Student: How can a helical binder grip a face made largely of beta strands, where greasy side chains lie among polar and charged ones? The target is a bacterial DUF503 domain-containing protein.

Its sequence is: MLVGTLRVELLITDAFSLKEKRFILKSIKDKLRHRYNCSIAEIDYQDKWQHSVLGVALVSNDRRFIDAVIQKVLRTILEDHRIEVIDQLIEIF

The starting minibinder, 87 residues long, is: QSKKFKLTDKEVKQLILAFAAVADAEDEDDDKDAKKYAKAFTAIAFGGTEEQRKEAMKAYKKVLEEWLKKREARLKAKKKKGGKKKH

Structure prediction before any mutation:
Amino acid sequence: MLVGTLRVELLITDAFSLKEKRFILKSIKDKLRHRYNCSIAEIDYQDKWQHSVLGVALVSNDRRFIDAVIQKVLRTILEDHRIEVIDQLIEIF
Amino acid sequence: QSKKFKLTDKEVKQLILAFAAVADAEDEDDDKDAKKYAKAFTAIAFGGTEEQRKEAMKAYKKVLEEWLKKREARLKAKKKKGGKKKH
Repeated sequence: MLVGTLRVELLITDAFSLKEKRFILKSIKDKLRHRYNCSIAEIDYQDKWQHSVLGVALVSNDRRFIDAVIQKVLRTILEDHRIEVIDQLIEIF
Repeated sequence: QSKKFKLTDKEVKQLILAFAAVADAEDEDDDKDAKKYAKAFTAIAFGGTEEQRKEAMKAYKKVLEEWLKKREARLKAKKKKGGKKKH
């Protein structure tokens, strides 16, 4: 059993309150959960308006499946005009 | 950059549990606990050396046990409130 993890650091320049940031992040997280079978949560900067780190985790016996899902998640995040990705880190265990 | 360190099945379960704790705290709007559990997940998943990851797993074992106790208490509270069907 393998675990894939993704750490994505984000800037959210359209957020001018924690409520606005959380709304944008919830929209993104719900979209990713609906499209892909993965777990998603904010893992840093919960108190910042325009900064966040999202963590993604998924479990599979198939390394290629993990890689494919992580790449699709990254592509979906990169396509969202409300956020900017400033760092990313992938680990597969 | 290749990470040659593999987690045991027990360590994988602990990593998954740490992530579940973060997600649960987020759903409960508990920012303090969400930060605490996110620190555990980050240290285990994205820490540096093999030794640092193993030390993180030991250090955060009690944190994850605390989360399990909180969840159990929350389920007990829901049982006490169960009775809405009477109306």

Tutor: Covering nonpolar surface is generally favorable, but polar groups that lose their water need new partners, and everything has to fit. The structures and binding outcomes here are all predictions, with no measurements behind them.

Student: With the starting binder as our baseline, does A45V confer improved recognition of the target?

Tutor: No, predicted recognition worsens. Ala45, in the binder's second helix, only grazes the target's Thr5, Glu91 and Phe93. With valine there is no reliable model of the complex. Its branched side chain may need more room, and it suits a helix less well than alanine.

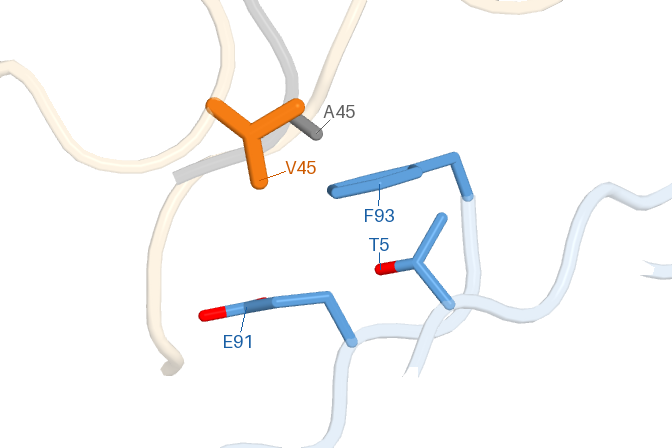
A45V beside target Thr5, Glu91 and Phe93, with the old side chain gray, the new one orange and target residues blue. Dashes in these pictures mark polar contacts in a single prediction; the text counts only contacts that most of the models share.

Student: Does the A45Y variant enhance binding to the target?

Tutor: No, it greatly reduces predicted binding. Alanine's light contact gives way to an uncertain placement of the binder. I infer that position 45 lies too close to the strands to house an aromatic ring. A light contact need not mean there is space to fill.

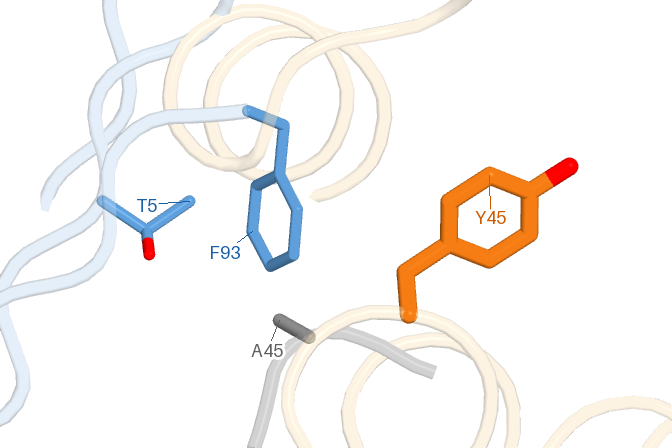
A45Y overlaid on the baseline pose, with target Thr5 and Phe93.

Student: Is K35N likely to make the binder stickier?

Tutor: No, likely less sticky. Lys35, in the binder's second helix, rests against target Gln46 and forms a salt bridge with Asp47 in the same loop. Asparagine is shorter and neutral, so it probably gives up that pairing, though the variant has no dependable bound structure to confirm this.

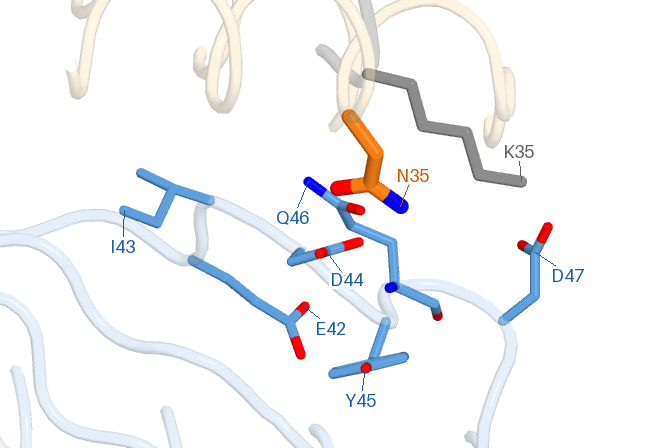
K35N overlaid on the baseline pose, with the target stretch from Glu42 to Asp47.

Student: Do L7F and F46Q together improve recognition?

Tutor: No, computed recognition is far worse. The binder's Leu7, in a loop, touches target Phe93, while its Phe46, in the second helix, covers target Thr5, Arg7, Leu89 and Glu91. The variant cannot be placed with confidence. Crowding at position 7 or loss of the ring at 46 could be responsible, and the pair cannot tell us which.

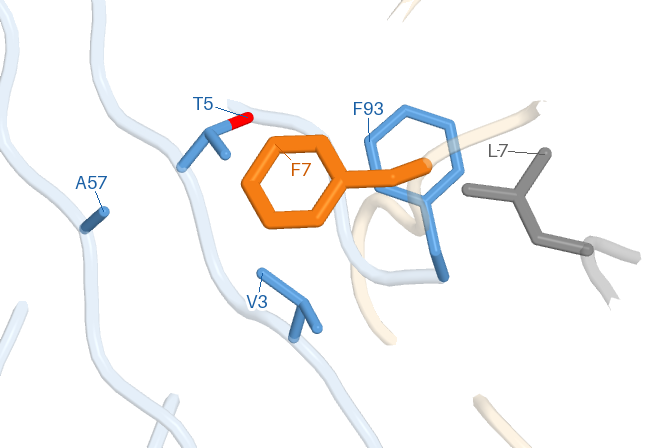
L7F overlaid on the baseline pose, with target Val3, Thr5, Ala57 and Phe93.

Student: Does the A45K variant enhance binding?

Tutor: No, modelled binding falls sharply. Lysine might seem a partner for target Glu91, which the alanine brushes, but no convincing complex emerges. As with valine and tyrosine, lack of room is a plausible cause, perhaps compounded by burying a charge.

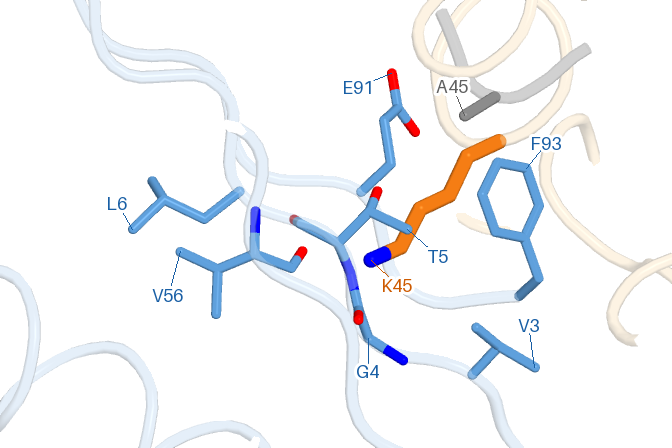
A45K overlaid on the baseline pose, with target residues including Val3, Thr5, Glu91 and Phe93.

Student: Is F19E with E26I likely to make the binder stickier?

Tutor: No, likely much less sticky. Both positions are in the binder's first helix. Phe19 lies on target Ser39, Ile40, Gly55, Val56 and Ala57. Glu26 forms salt bridges with target Lys29 and Arg33, touches Ala41 and hydrogen-bonds to the backbone of Glu42, despite that residue's like charge. The new contacts are uncertain, but putting a charge on an uncharged patch and removing those polar links could each be costly.

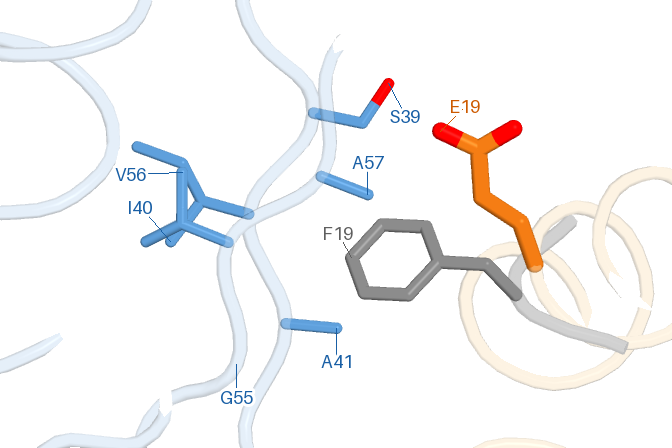
F19E overlaid on the baseline pose, with target Ser39 to Ala41 and Gly55 to Ala57.

Student: Do K10E and F46K confer improved recognition?

Tutor: No, recognition is predicted to worsen greatly. The binder's Lys10, in the first helix, has no lasting target contact, whereas its Phe46 has a broad one. No trustworthy arrangement is found for the variant. I suspect the exchange of a ring for a positive charge near target Arg7, but K10E may contribute.

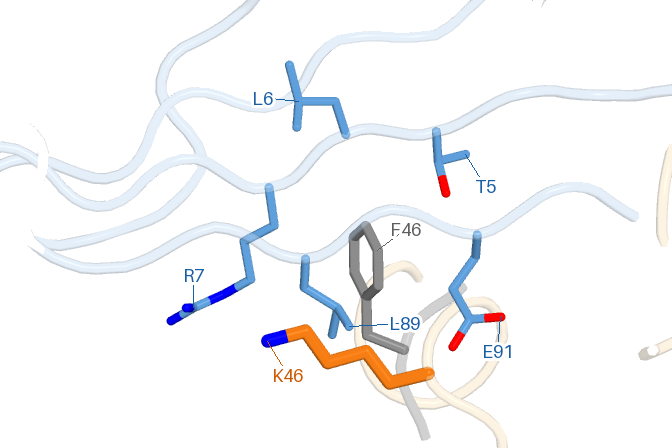
F46K overlaid on the baseline pose, with target Thr5, Leu6, Arg7, Leu89 and Glu91.

Student: Does the F19L variant enhance binding?

Tutor: Yes, it greatly enhances predicted binding, and it becomes the baseline. Leu19 keeps the phenylalanine's contacts with target Ser39, Gly55, Val56 and Ala57, and trades Ile40 for Ala41. The binder's Val22 now reaches Ala41 too. Glycine and alanine offer a low, nonpolar surface, and the smaller leucine probably lets the helix settle onto it more snugly.

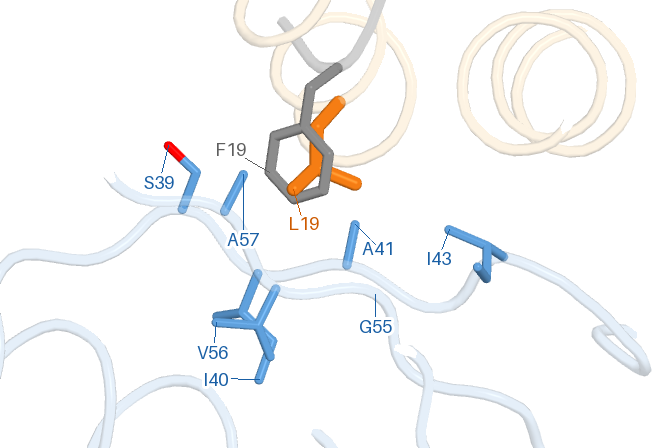
F19L among target residues including Ser39, Ile40, Ala41, Gly55 and Ala57.

Student: Are K35L and A45P likely to make this baseline stickier?

Tutor: No, likely far less sticky. In the baseline, binder Lys35 engages target Gln46 and Asp47, and binder Ala45 sits against target Thr5. How the variant would dock is unclear. Leucine cannot form the salt bridge, and proline lacks the backbone NH that a helix uses for hydrogen bonding, so either replacement could do harm.

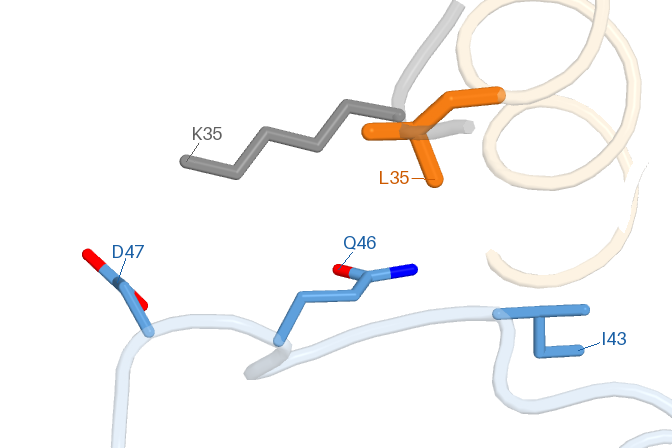
K35L beside target Ile43, Gln46 and Asp47.

Student: Do L15I and A20E confer improved recognition?

Tutor: Yes, predicted recognition improves, and both replacements join the baseline. In the binder's first helix, Leu15 touches target Val3, while Ile15 reaches Phe93 as well. Ala20 has no steady partner, but Glu20 hydrogen-bonds to target Ser39. Elsewhere, binder Ile16 gains target Leu58, and binder Phe41 loses target Thr5. The benefit may come from nonpolar packing, the hydrogen bond or both.

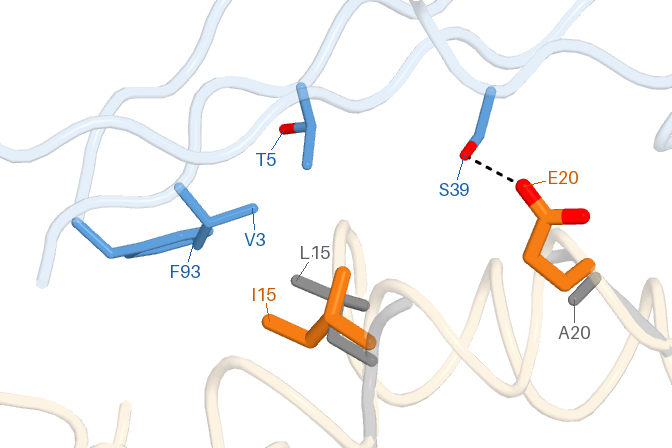
L15I and A20E with target Val3, Thr5, Ser39 and Phe93.

Student: Does F46Q alone enhance binding of the new baseline?

Tutor: No, it severely reduces computed binding. The binder's Phe46 now spans target Thr5, Leu6, Arg7, Leu89 and Glu91, and with glutamine no well-defined complex forms. This time the replacement is isolated. A flat ring can cover both leucine and the carbon portions of polar side chains, which a flexible amide presumably does poorly.

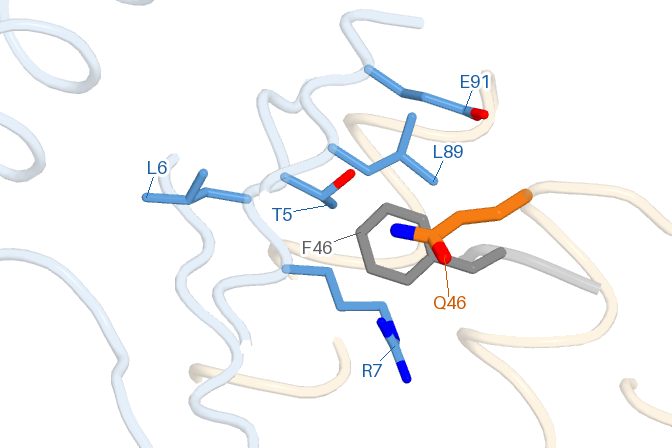
F46Q overlaid on the baseline pose, with target Thr5, Leu6, Arg7, Leu89 and Glu91.

Student: Is L19Y likely to make the binder stickier?

Tutor: No, likely much less sticky. Tyr19 touches target Ser39 and Ile40 but gives up leucine's hold on Ala41, Gly55, Val56 and Ala57. The binder's Val12, Ile16 and Phe46 also lose target Met1, Leu58 and Glu91, respectively. A salt bridge gained between binder Glu26 and target Arg33 does not compensate. Together with the phenylalanine result, this suggests that a ring here disturbs the seating of the binder.

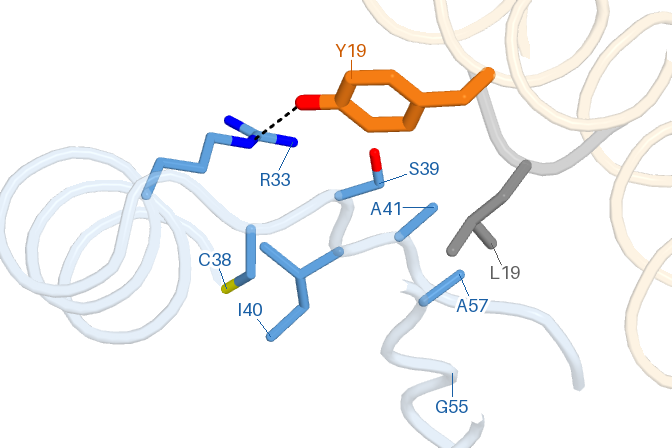
L19Y with target residues including Arg33, Ser39, Ile40, Ala41 and Ala57.

Student: Does A38Y confer improved recognition?

Tutor: No, modelled recognition is far worse. Ala38, in the binder's second helix, rests on target Ile43. Tyrosine keeps that contact and adds Gln46, but binder Lys35 loses both Gln46 and its salt bridge to Asp47. The ring seems to gain its contact by displacing a more useful neighbor one helical turn away.

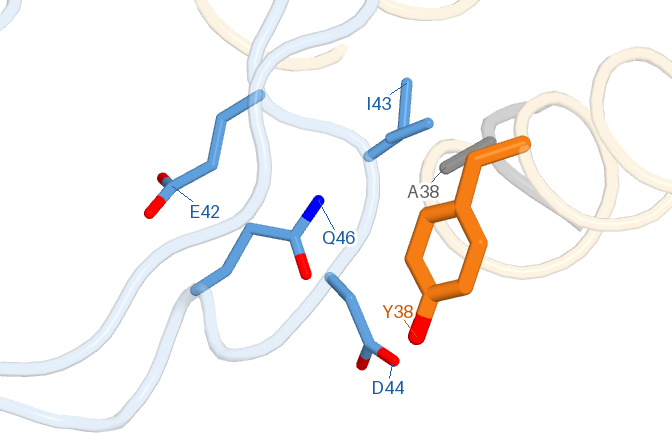
A38Y beside target Glu42, Ile43, Asp44 and Gln46.

Student: Does the D31E variant enhance binding?

Tutor: No, expected binding drops steeply. Asp31, in the binder's second helix, pairs with target Arg22 while lying near the negative target Asp47. Glutamate keeps the charge, yet leaves the binder's position unresolved. Its extra length might spoil the pairing or increase repulsion, but the contacts do not explain so large a loss.

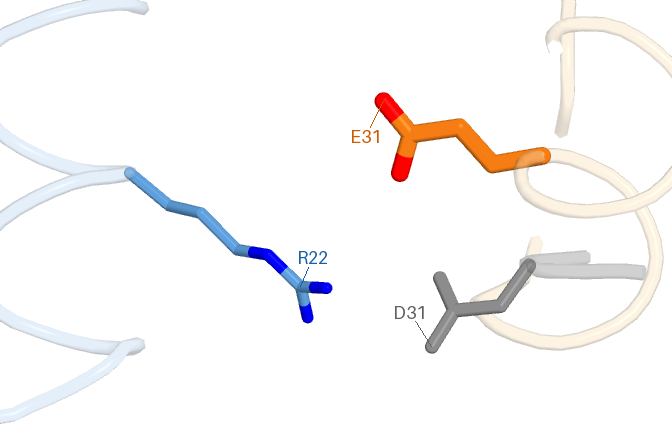
D31E overlaid on the baseline pose, with target Arg22.

Student: Is R53M likely to make the binder stickier?

Tutor: Yes, likely stickier, so it enters the baseline. Arg53, in the binder's third helix, forms a salt bridge with target Glu91 and leans on Phe93. Methionine retains the Phe93 contact, while binder Lys3 takes up the salt bridge. Binder Val12 loses target Val59. The gain may reflect a division of labor, with a nonpolar side chain on the ring and another residue answering the charge.

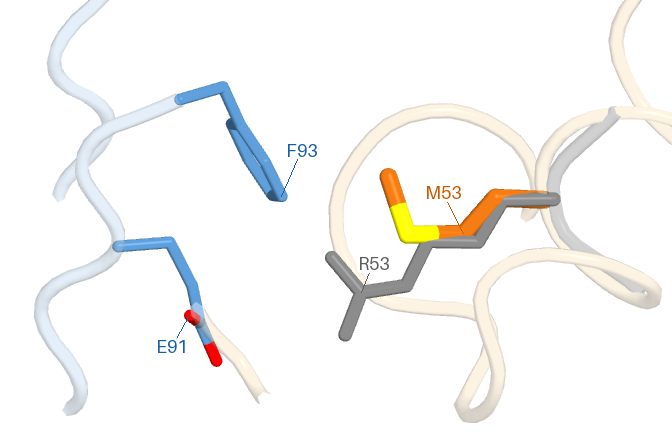
R53M beside target Glu91 and Phe93.

Student: Does I15V confer improved recognition?

Tutor: No; predicted recognition is about the same, and the baseline keeps Ile15. The shorter valine still meets target Val3 but no longer reaches Phe93, while binder Val12 regains target Val59. These shifts may offset each other, or other binder residues may already cover Phe93 adequately.

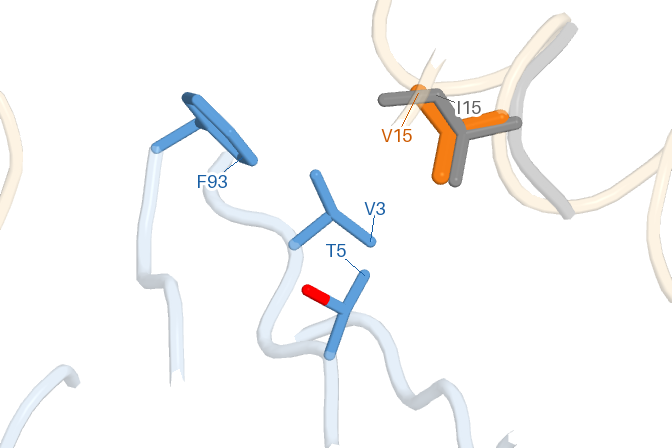
I15V with target Val3, Thr5 and Phe93.

Student: Which design ranks best overall?

Tutor: The one carrying L15I, F19L, A20E and R53M, which is predicted to bind far better than the start and has a confidently modelled interface.

Its sequence is: QSKKFKLTDKEVKQIILALEAVADAEDEDDDKDAKKYAKAFTAIAFGGTEEQMKEAMKAYKKVLEEWLKKREARLKAKKKKGGKKKH

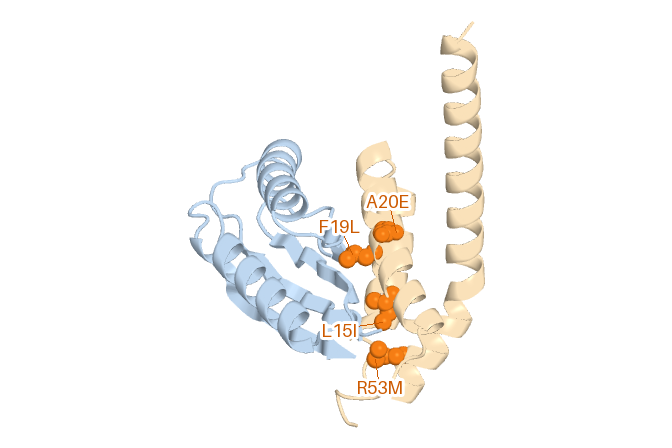
The whole final complex, with the target pale blue, the binder pale orange and side chains that differ from the start as orange spheres.

Student: What does this target want from a binder?

Tutor: The predictions favor closely fitted nonpolar side chains across the strands. On the binder's first helix, that means leucine at 19 over target Ala41, Gly55 and Ala57, with Val12, Ile16 and either isoleucine or valine at 15 around target Val3. On the second, it means phenylalanine at 46 and small alanines at 38 and 45. Methionine at 53 suits target Phe93.

Around that core, the favored design pairs binder Asp31 with target Arg22, and likewise Lys35 with Asp47, Glu26 with Lys29, Lys3 with Glu91 and Glu20 with Ser39. Of these, only positions 31 and 35 are examined by single replacements. The predictions argue against rings at 19 or 38, larger residues at 45, polar substitutes at 46, removing the charge at 35 and lengthening the acid at 31.